# Fitting an antibody Fv to a DeoR family regulator

The surface this antibody covers combines short strands, a loop bearing a phenylalanine, and neighbouring helices with charged side chains. It belongs to a DeoR family transcriptional regulator from Enterobacteriaceae.

Target sequence: MAKPSTSLLKRRLDIAEIVRKNGEIKVDDLAEMLAVSGVTIRNDLNYLEQQGYLKRSFGVAIYTAQAGAPV

Starting Fv: VH: EVQLVESGPGLVQPSQSLSITCTVSGFSLTSSLDHWVRQSPGKGLEWLGVILNGGRTMYNAAFISRLSITKDNSKSQVFFKMNSLQPNDTAVYYCDRIELGGKIFNYWGQGTLVTVSA VL: DVLMTQSPLSLPVSLGDQASISCRSSQTLVEDDGVVFLEWYLQKPGQSPKLLIYKASNRLYGVPDRFSGSGSGTDFTLKISRVEAEDLGVYYCFQEYKSSGTFGGGTKLEIK

Folding the sequences together gives this model.
């Protein structure tokens, strides 16, 4: 797996923190907030979900209470 | 161990409201989704709605005008209210929790039968 | 509205058989990143339903590996490699793709 770029890492860290602070947030609202495409936000969320920081259901990104910090 | 118990009225008259309380014991510190599901012989399992850990709700469109799901985290209780019951609302009503931690866990109450008199 | 159609409605088996249960959705349950929003539940006789499989293919902790889920798009399958008596009951697929959830009509797994 290729390493993410610095800007990609920052965006994903920001997303993880937004989800953590809000507890849950609609995926579409997150895309609007960060001014990114739906595809971009869903790829970022897929990465974060694989890392155990959130789950997606009903179009919502839901913070999980797993140990550990985001990337 | 997490356990869910539904507490409801049993018998309801037509046009009355139904209130059911789901009491969750053995609380964990993980995020959760709490669904409400009913089951009648003619319809199988029917999803009614969900409340997320932070209070966001999603409802089945067929019920949204008469359904409200709320919760009180300090009491570990989830509340289900449905207005304007009719005989075809007779069913077993379940609360159903999915806990989102390192592992996913699923817990259902035993269900409570609600009968709406004809 | 997402409609969920299961087949067969009843599946008679002998113990030790392989069983295959189908679920079809009226629209895709797969996002453009490949994530699938489909679950499988089992309701054993006289019991509440229980989640077996999430995201089409992931078994919950404690679910035997004889259960496997597969599929993408609108077509999904649950397979049981060697049916045991404890596997009997009604199986439901469930979608949670967007703002609503929908159960399939159920498939009853029963002894011939």

HC and LC mark the binder's heavy and light chains, each numbered sequentially. Every structure and outcome here is a computed prediction, untested in the laboratory. Each mutant is built on the current lead, initially the starting Fv, and compared with it.

## LC D32N

Q: True or false: LC D32N would boost affinity for the target.

A: False; predicted affinity stays about level, and the mutation is not kept. In CDR-L1, the aspartate forms a salt bridge with target R42, whereas asparagine only grazes target V39. That bridge appears dispensable in this setting.

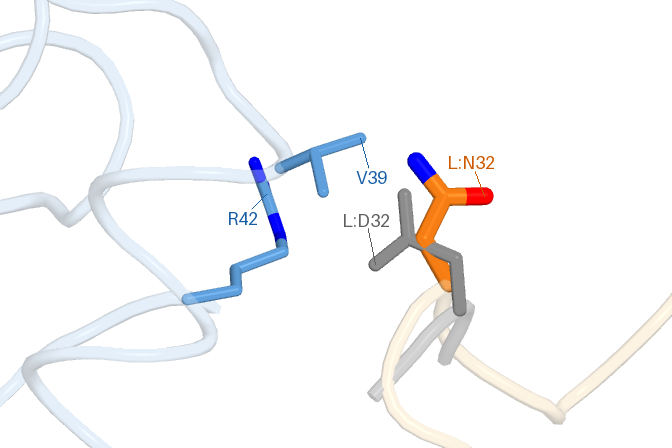
LC D32N beside target V39 and R42, with the old side chain gray, the new one orange and target residues blue. Only one of the repeated predictions is pictured each time, with dashes for its possible hydrogen bonds; the text goes by what most predictions agree on, which may be fewer bonds.

## HC L33I/L52V/L100I and LC E31R

Q: Help me check this one: is this mutant a better binder than the current lead?

A: No, it is predicted to be poorer and is dropped. In the current lead, the three leucines rest against target E24, K55, F58, V60 and I62, while LC E31 pairs with target R42. The mutant has no reliable pose, so disturbed packing and repulsion between arginines are only possible explanations.

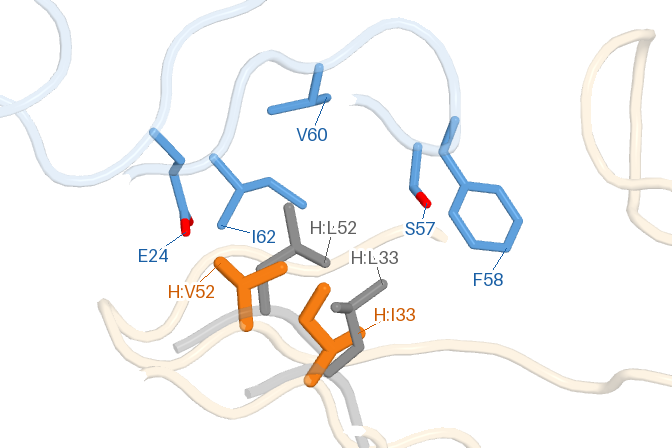
HC L52V/L33I, overlaid on the earlier pose, with target E24, S57, F58, V60 and I62.

## HC S31D and LC K55N/K98P

Q: Do these mutations favour or disfavour binding?

A: They disfavour it in the model, so the current lead stays. HC S31 normally hydrogen-bonds to the target Y63 backbone, LC K55 forms a salt bridge with target E49, and LC K98 brushes target F58 and G59. Asparagine cannot preserve that charge pair, but without a dependable structure the cause remains open.

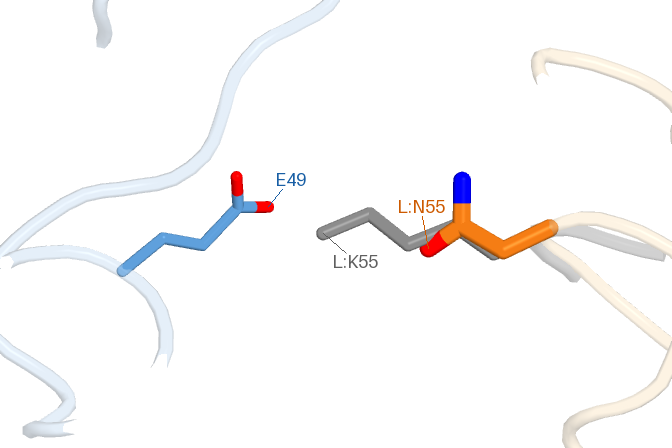
LC K55N, overlaid on the earlier pose, with target E49.

## LC S99T

Q: How would you describe the impact of LC S99T on binding?

A: Negligible, the prediction says, and serine stays. Either residue at this CDR-L3 position only skims target F58, so the extra methyl seems to add little. Elsewhere, HC R56 gains packing against target E24, while LC F94 loses it against target F58.

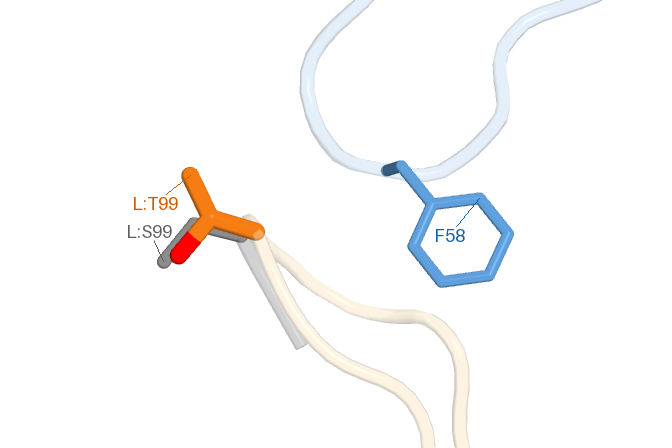
LC S99T beside target F58.

## HC L33N/R56W and LC E31D

Q: Relative to the current lead, is this mutant a tighter or a looser binder?

A: Looser, as modelled, and it is discarded. The mutations make a leucine lying against target F58 and I62 polar, replace an arginine touching target E24, K26 and V60 with a bulky ring, and shorten the acid reaching target R42. Any could matter, and the mutant's placement is uncertain.

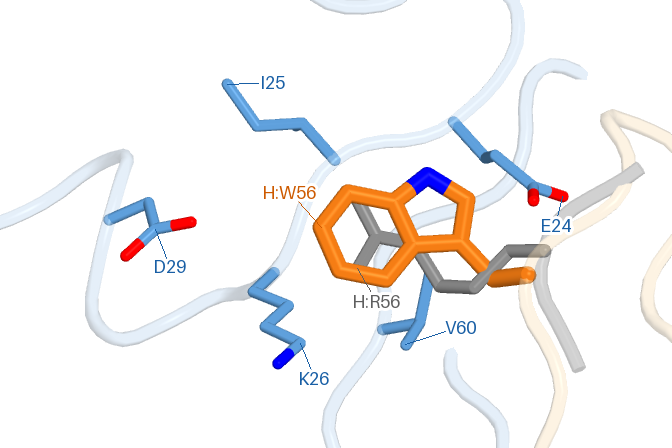
HC R56W with target E24, I25, K26, D29 and V60.

## LC D33N

Q: Could LC D33N weaken the interaction?

A: Unlikely; it is predicted to strengthen it, and this mutant becomes the current lead. The CDR-L1 aspartate lies against target R42 and pairs with target R56, while asparagine touches that area only lightly. LC E31 switches its salt bridge from target R42 to target R56, and HC L100 gains contact with target T64. Three consecutive acids may be more than this patch needs, so neutralising this one could ease their repulsion while a neighbour takes over its partner.

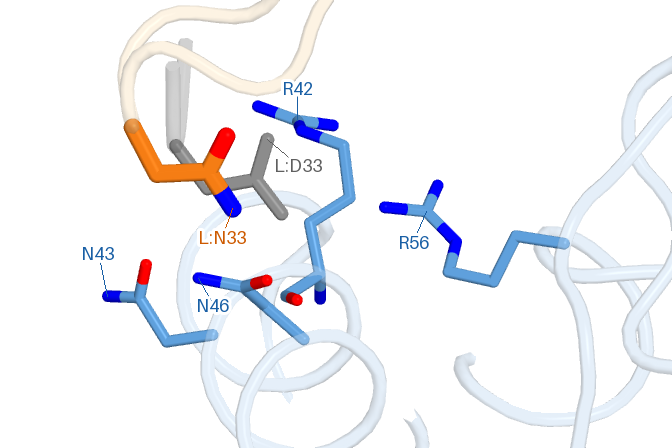
LC D33N with target R42, N43, N46 and R56.

## HC L52V/L100A and LC E31W

Q: True or false: these mutations would raise affinity.

A: False; computed affinity falls sharply, and none is kept. HC L52 covers target E24, V60 and I62, and HC L100 meets target K55 and T64, so smaller residues may leave gaps. Tryptophan also cannot replace the LC E31 salt bridge to target R56. No trustworthy pose is available to check either idea.

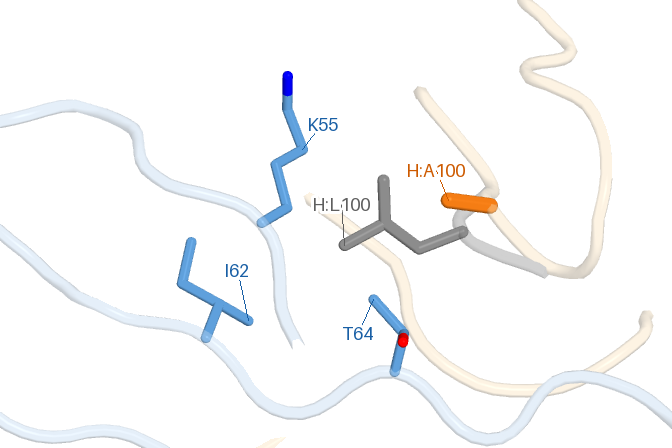
HC L100A, overlaid on the earlier pose, with target K55, I62 and T64.

## HC G54A and LC K55R/E96N

Q: I would welcome a second opinion: does this version bind better than the current lead?

A: Yes, it is the better binder by prediction, and all three mutations carry forward. HC A54 in CDR-H2 retains a backbone hydrogen bond to target E24 and adds packing against target G23 and E24. LC R55 in CDR-L2 keeps the bridge to target E49 and also bonds to the target R56 backbone, despite the nearby like charge. LC N96 preserves the contacts with target S57 and F58. The added methyl and hydrogen bond plausibly help, though neither is isolated.

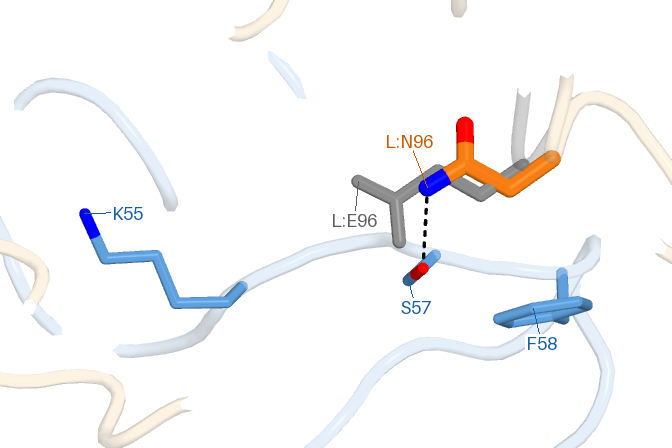
LC E96N with target K55, S57 and F58.

## HC I104Y and LC Y97L/S99D

Q: Would you say this combination favours or disfavours binding?

A: It favours predicted binding and becomes the current lead. In CDR-H3, HC Y104 settles against target K55, where isoleucine has no stable contact; an aromatic face can suit lysine's long hydrocarbon stem. In CDR-L3, LC L97 keeps a backbone bond with target G59, and LC D99 adds one with target F58. HC G101 also bonds to target K55, and LC K98 pairs with target D28. The credit belongs to the set.

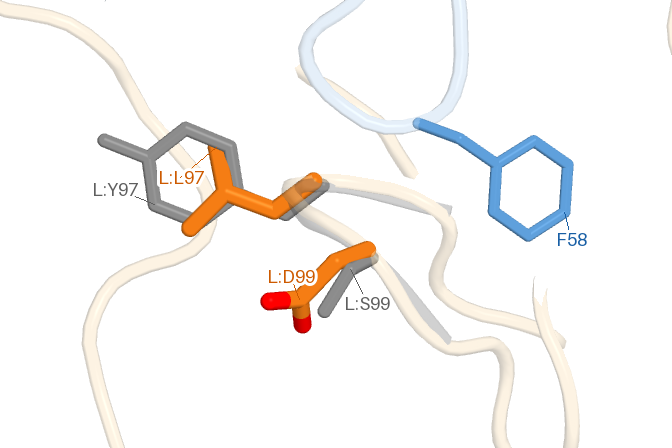
LC Y97L/S99D beside target F58.

## HC A54V and LC R55W/G101S

Q: What impact would you expect from these mutations?

A: Strongly negative, according to the model, so they are dropped. Valine may crowd target G23 and E24 where alanine fits, and tryptophan gives up the charge pairing with target E49. LC G101 only grazes target F58 to begin with. With no credible pose, these explanations remain guesses.

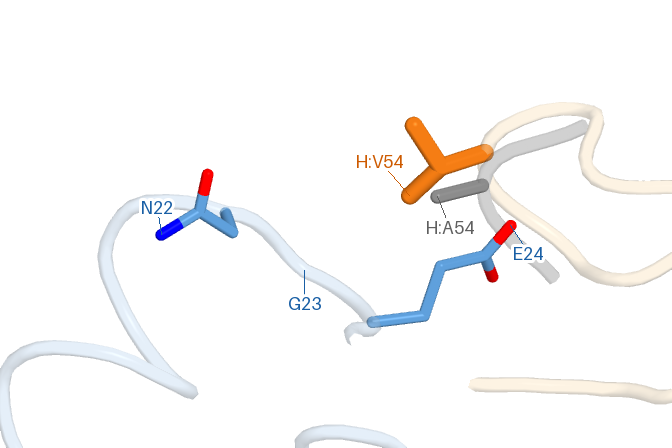
HC A54V with target N22, G23 and E24.

## HC V50W/L100A and LC D32L/N96S

Q: Does this mutant hold the target more tightly or more loosely than the current lead?

A: Far more loosely, by prediction, and it is set aside. HC V50 and LC N96 both touch target F58, HC L100 meets target K55 and I62, and LC D32 pairs with target R42. Tryptophan may overfill the phenylalanine's pocket while the others give up contacts, but the mutant cannot be placed reliably.

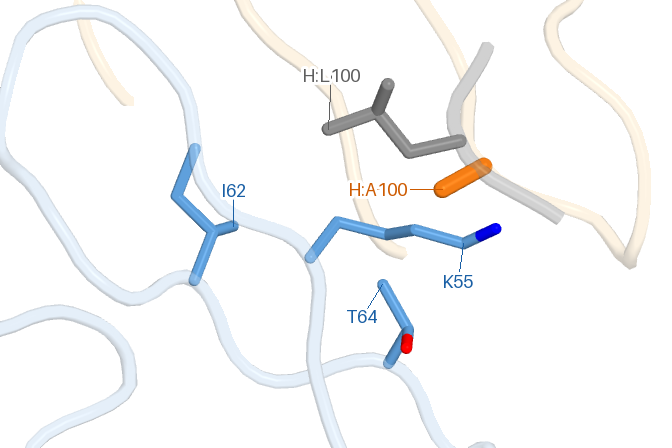
HC L100A, superimposed on the earlier pose, with target K55, I62 and T64.

## HC A54E/G101S and LC R55K

Q: Could these mutations weaken the interaction?

A: Yes, they are expected to weaken it greatly, and the current lead stands. HC E54 keeps alanine's contacts but puts an acid beside target E24, which loses its bond from HC G55. The backbone bond to target K55 shifts from HC position 101 to HC G102. LC K55 still pairs with target E49 but misses the target R56 backbone. Both the added acid and the lost bonds may contribute.

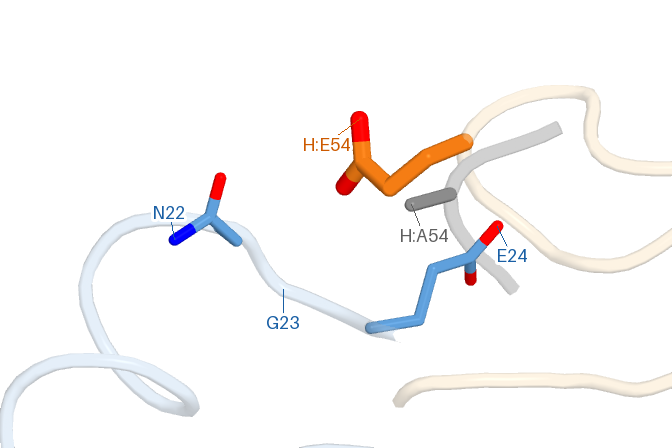
HC A54E with target N22, G23 and E24.

## HC V50T/L52Y/R56E

Q: True or false: this reworking of CDR-H2 would boost affinity.

A: False; modelled affinity drops steeply, and the mutant is discarded. HC Y52 adds a hydrogen bond to the target S57 backbone, but HC T50 loses contact with target F58, and HC L33 leaves target F58 and I62. HC E56 also sits near target D29, another acid. Lost packing and repulsion probably outweigh the new bond.

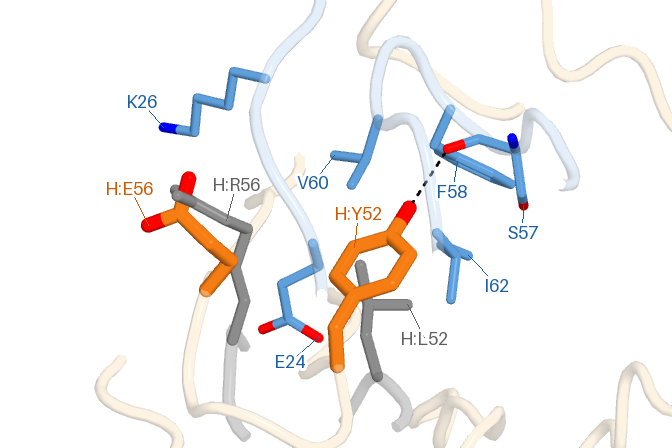
HC L52Y/R56E with target E24, K26, S57, F58, V60 and I62.

## HC A54G and LC R55K/S100T

Q: Can you check for me whether this is a better binder than the current lead?

A: No, it is predicted to be much poorer and is not kept. HC G54 gives up packing against target G23 and E24, HC N53 loses its bond to target E24, and LC K55 lacks the bond to the target R56 backbone. LC T100 skims target F58 just as serine does, so the two reversions are the likelier causes.

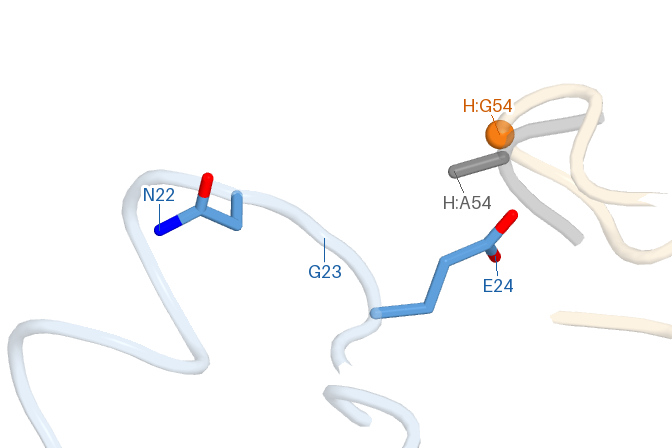
HC A54G with target N22, G23 and E24.

## HC N53S and LC R55K/L97Y

Q: Is binding favoured or disfavoured here?

A: Disfavoured, in the computation, leaving the current lead unchanged. HC S53 and LC Y97 preserve their backbone bonds to target E24 and G59, respectively. Lysine again misses the target R56 backbone, while LC K98 loses its bridge to target D28 and LC D32 its packing against target V39. Any of these losses could contribute.

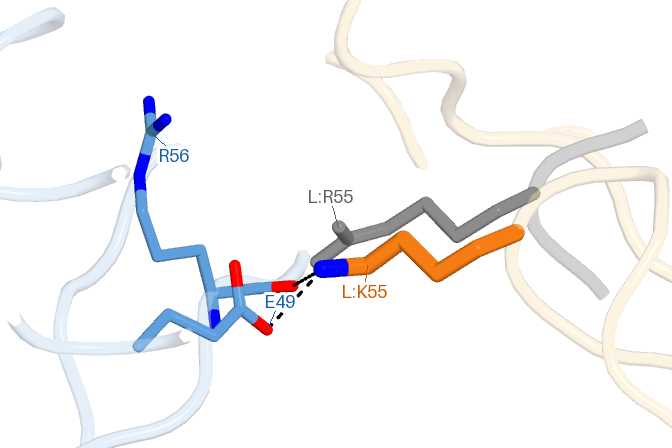
LC R55K with target E49 and R56.

## HC L29P/S32Y/G102I and LC S100A

Q: How would you describe the effect of this set on binding?

A: Positive, the model suggests, and the mutant becomes the current lead. The contacts do not explain why. HC positions 29 and 32 make no lasting target contact before or after, HC I102 only brushes target Q66, and LC A100 skims target F58. HC L33 even loses its packing against target F58 and I62. Altered loop shape is one possibility.

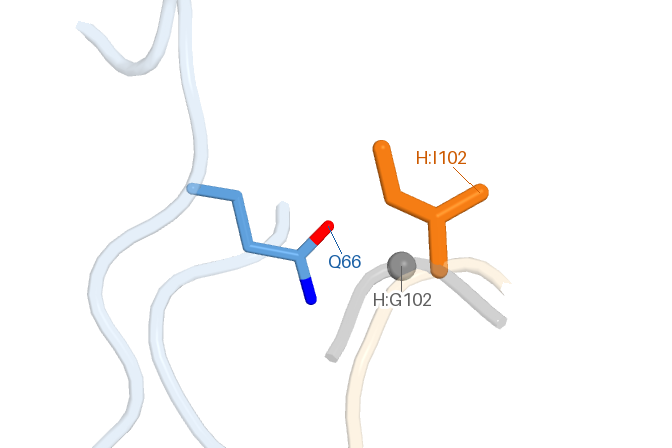
HC G102I beside target Q66.

## HC G101S and LC R55A/F94W

Q: Tighter or looser than the current lead?

A: Looser, as predicted by the model, so these mutations are dropped. LC A55 loses arginine's links to target E49 and R56. Target K55 loses both its bond from the HC G101 backbone and its packing with HC Y104. LC W94 still rests against target F58, which makes the other two mutations more likely culprits.

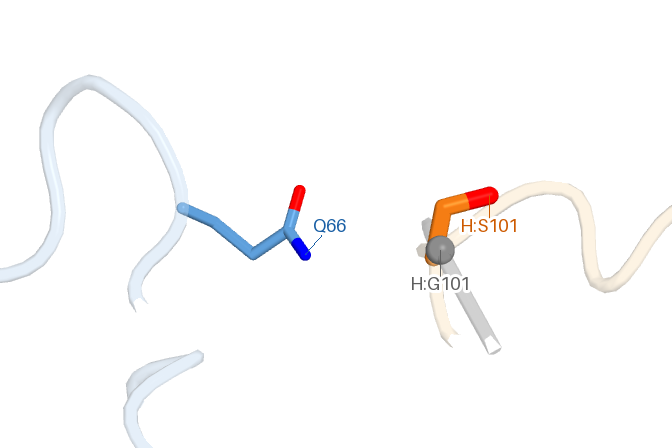
HC G101S beside target Q66.

## HC L100Y and LC D32N/F37Y

Q: Might this combination weaken the interaction?

A: Yes, a large weakening is predicted, and it is not adopted. HC Y100 reaches target I62 as well as K55, but HC G101 and Y104 lose their hold on that lysine, perhaps displaced by the larger ring. LC N32 trades contacts with target V39 and R42 for a backbone bond to target N46, while LC Y37 stays against target R56. LC D32N alone is about neutral in the starting Fv, though it may behave differently here.

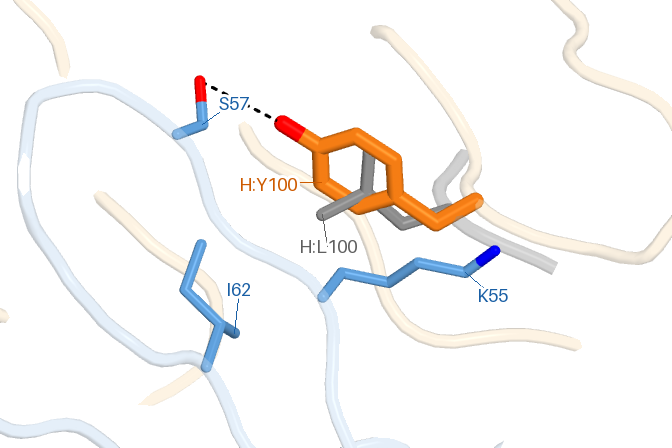
HC L100Y with target K55, S57 and I62.

## The overall best design

The best design carries HC L29P/S32Y/G54A/G102I/I104Y and LC D33N/K55R/E96N/Y97L/S99D/S100A. It is predicted to bind far better than the starting Fv, with a confidently modelled interface.

Final sequence: VH: EVQLVESGPGLVQPSQSLSITCTVSGFSPTSYLDHWVRQSPGKGLEWLGVILNAGRTMYNAAFISRLSITKDNSKSQVFFKMNSLQPNDTAVYYCDRIELGIKYFNYWGQGTLVTVSA VL: DVLMTQSPLSLPVSLGDQASISCRSSQTLVEDNGVVFLEWYLQKPGQSPKLLIYRASNRLYGVPDRFSGSGSGTDFTLKISRVEAEDLGVYYCFQNLKDAGTFGGGTKLEIK

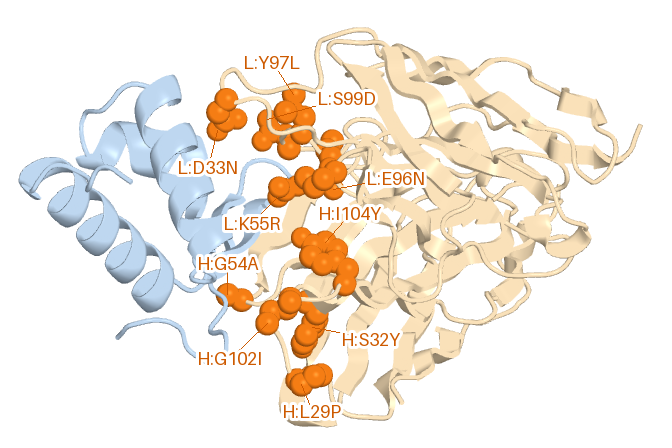
The whole final complex, with the target pale blue, the binder pale orange and side chains that differ from the start as orange spheres.

## What this target wants from a binder

The predictions favour enclosing target F58 with HC H35, W47, V50 and M58 and LC F94 and N96, while the CDR-L3 backbone hydrogen-bonds to target F58 and G59. Alongside, they favour leucine at HC 52 over target V60 and I62, a CDR-H2 backbone bonded to target E24, and a small alanine at HC 54. Target K55 is best served by leucine at HC 100, glycine at HC 101 and tyrosine at HC 104.

On the charged surface, the models prefer arginine at LC 55, which reaches both target E49 and the target R56 backbone. Acids at LC 31 and 32 face target R56 and R42, and lysine at LC 98 meets target D28. Neutral asparagine at LC 33 is the only gain traced to a single mutation.

The predictions argue against replacing LC R55 or E31, resizing HC V50, L52, A54, L100 or G101, and adding CDR-H2 acids near target E24 or D29. These warnings come from combined mutations, so each is an inference about the individual position.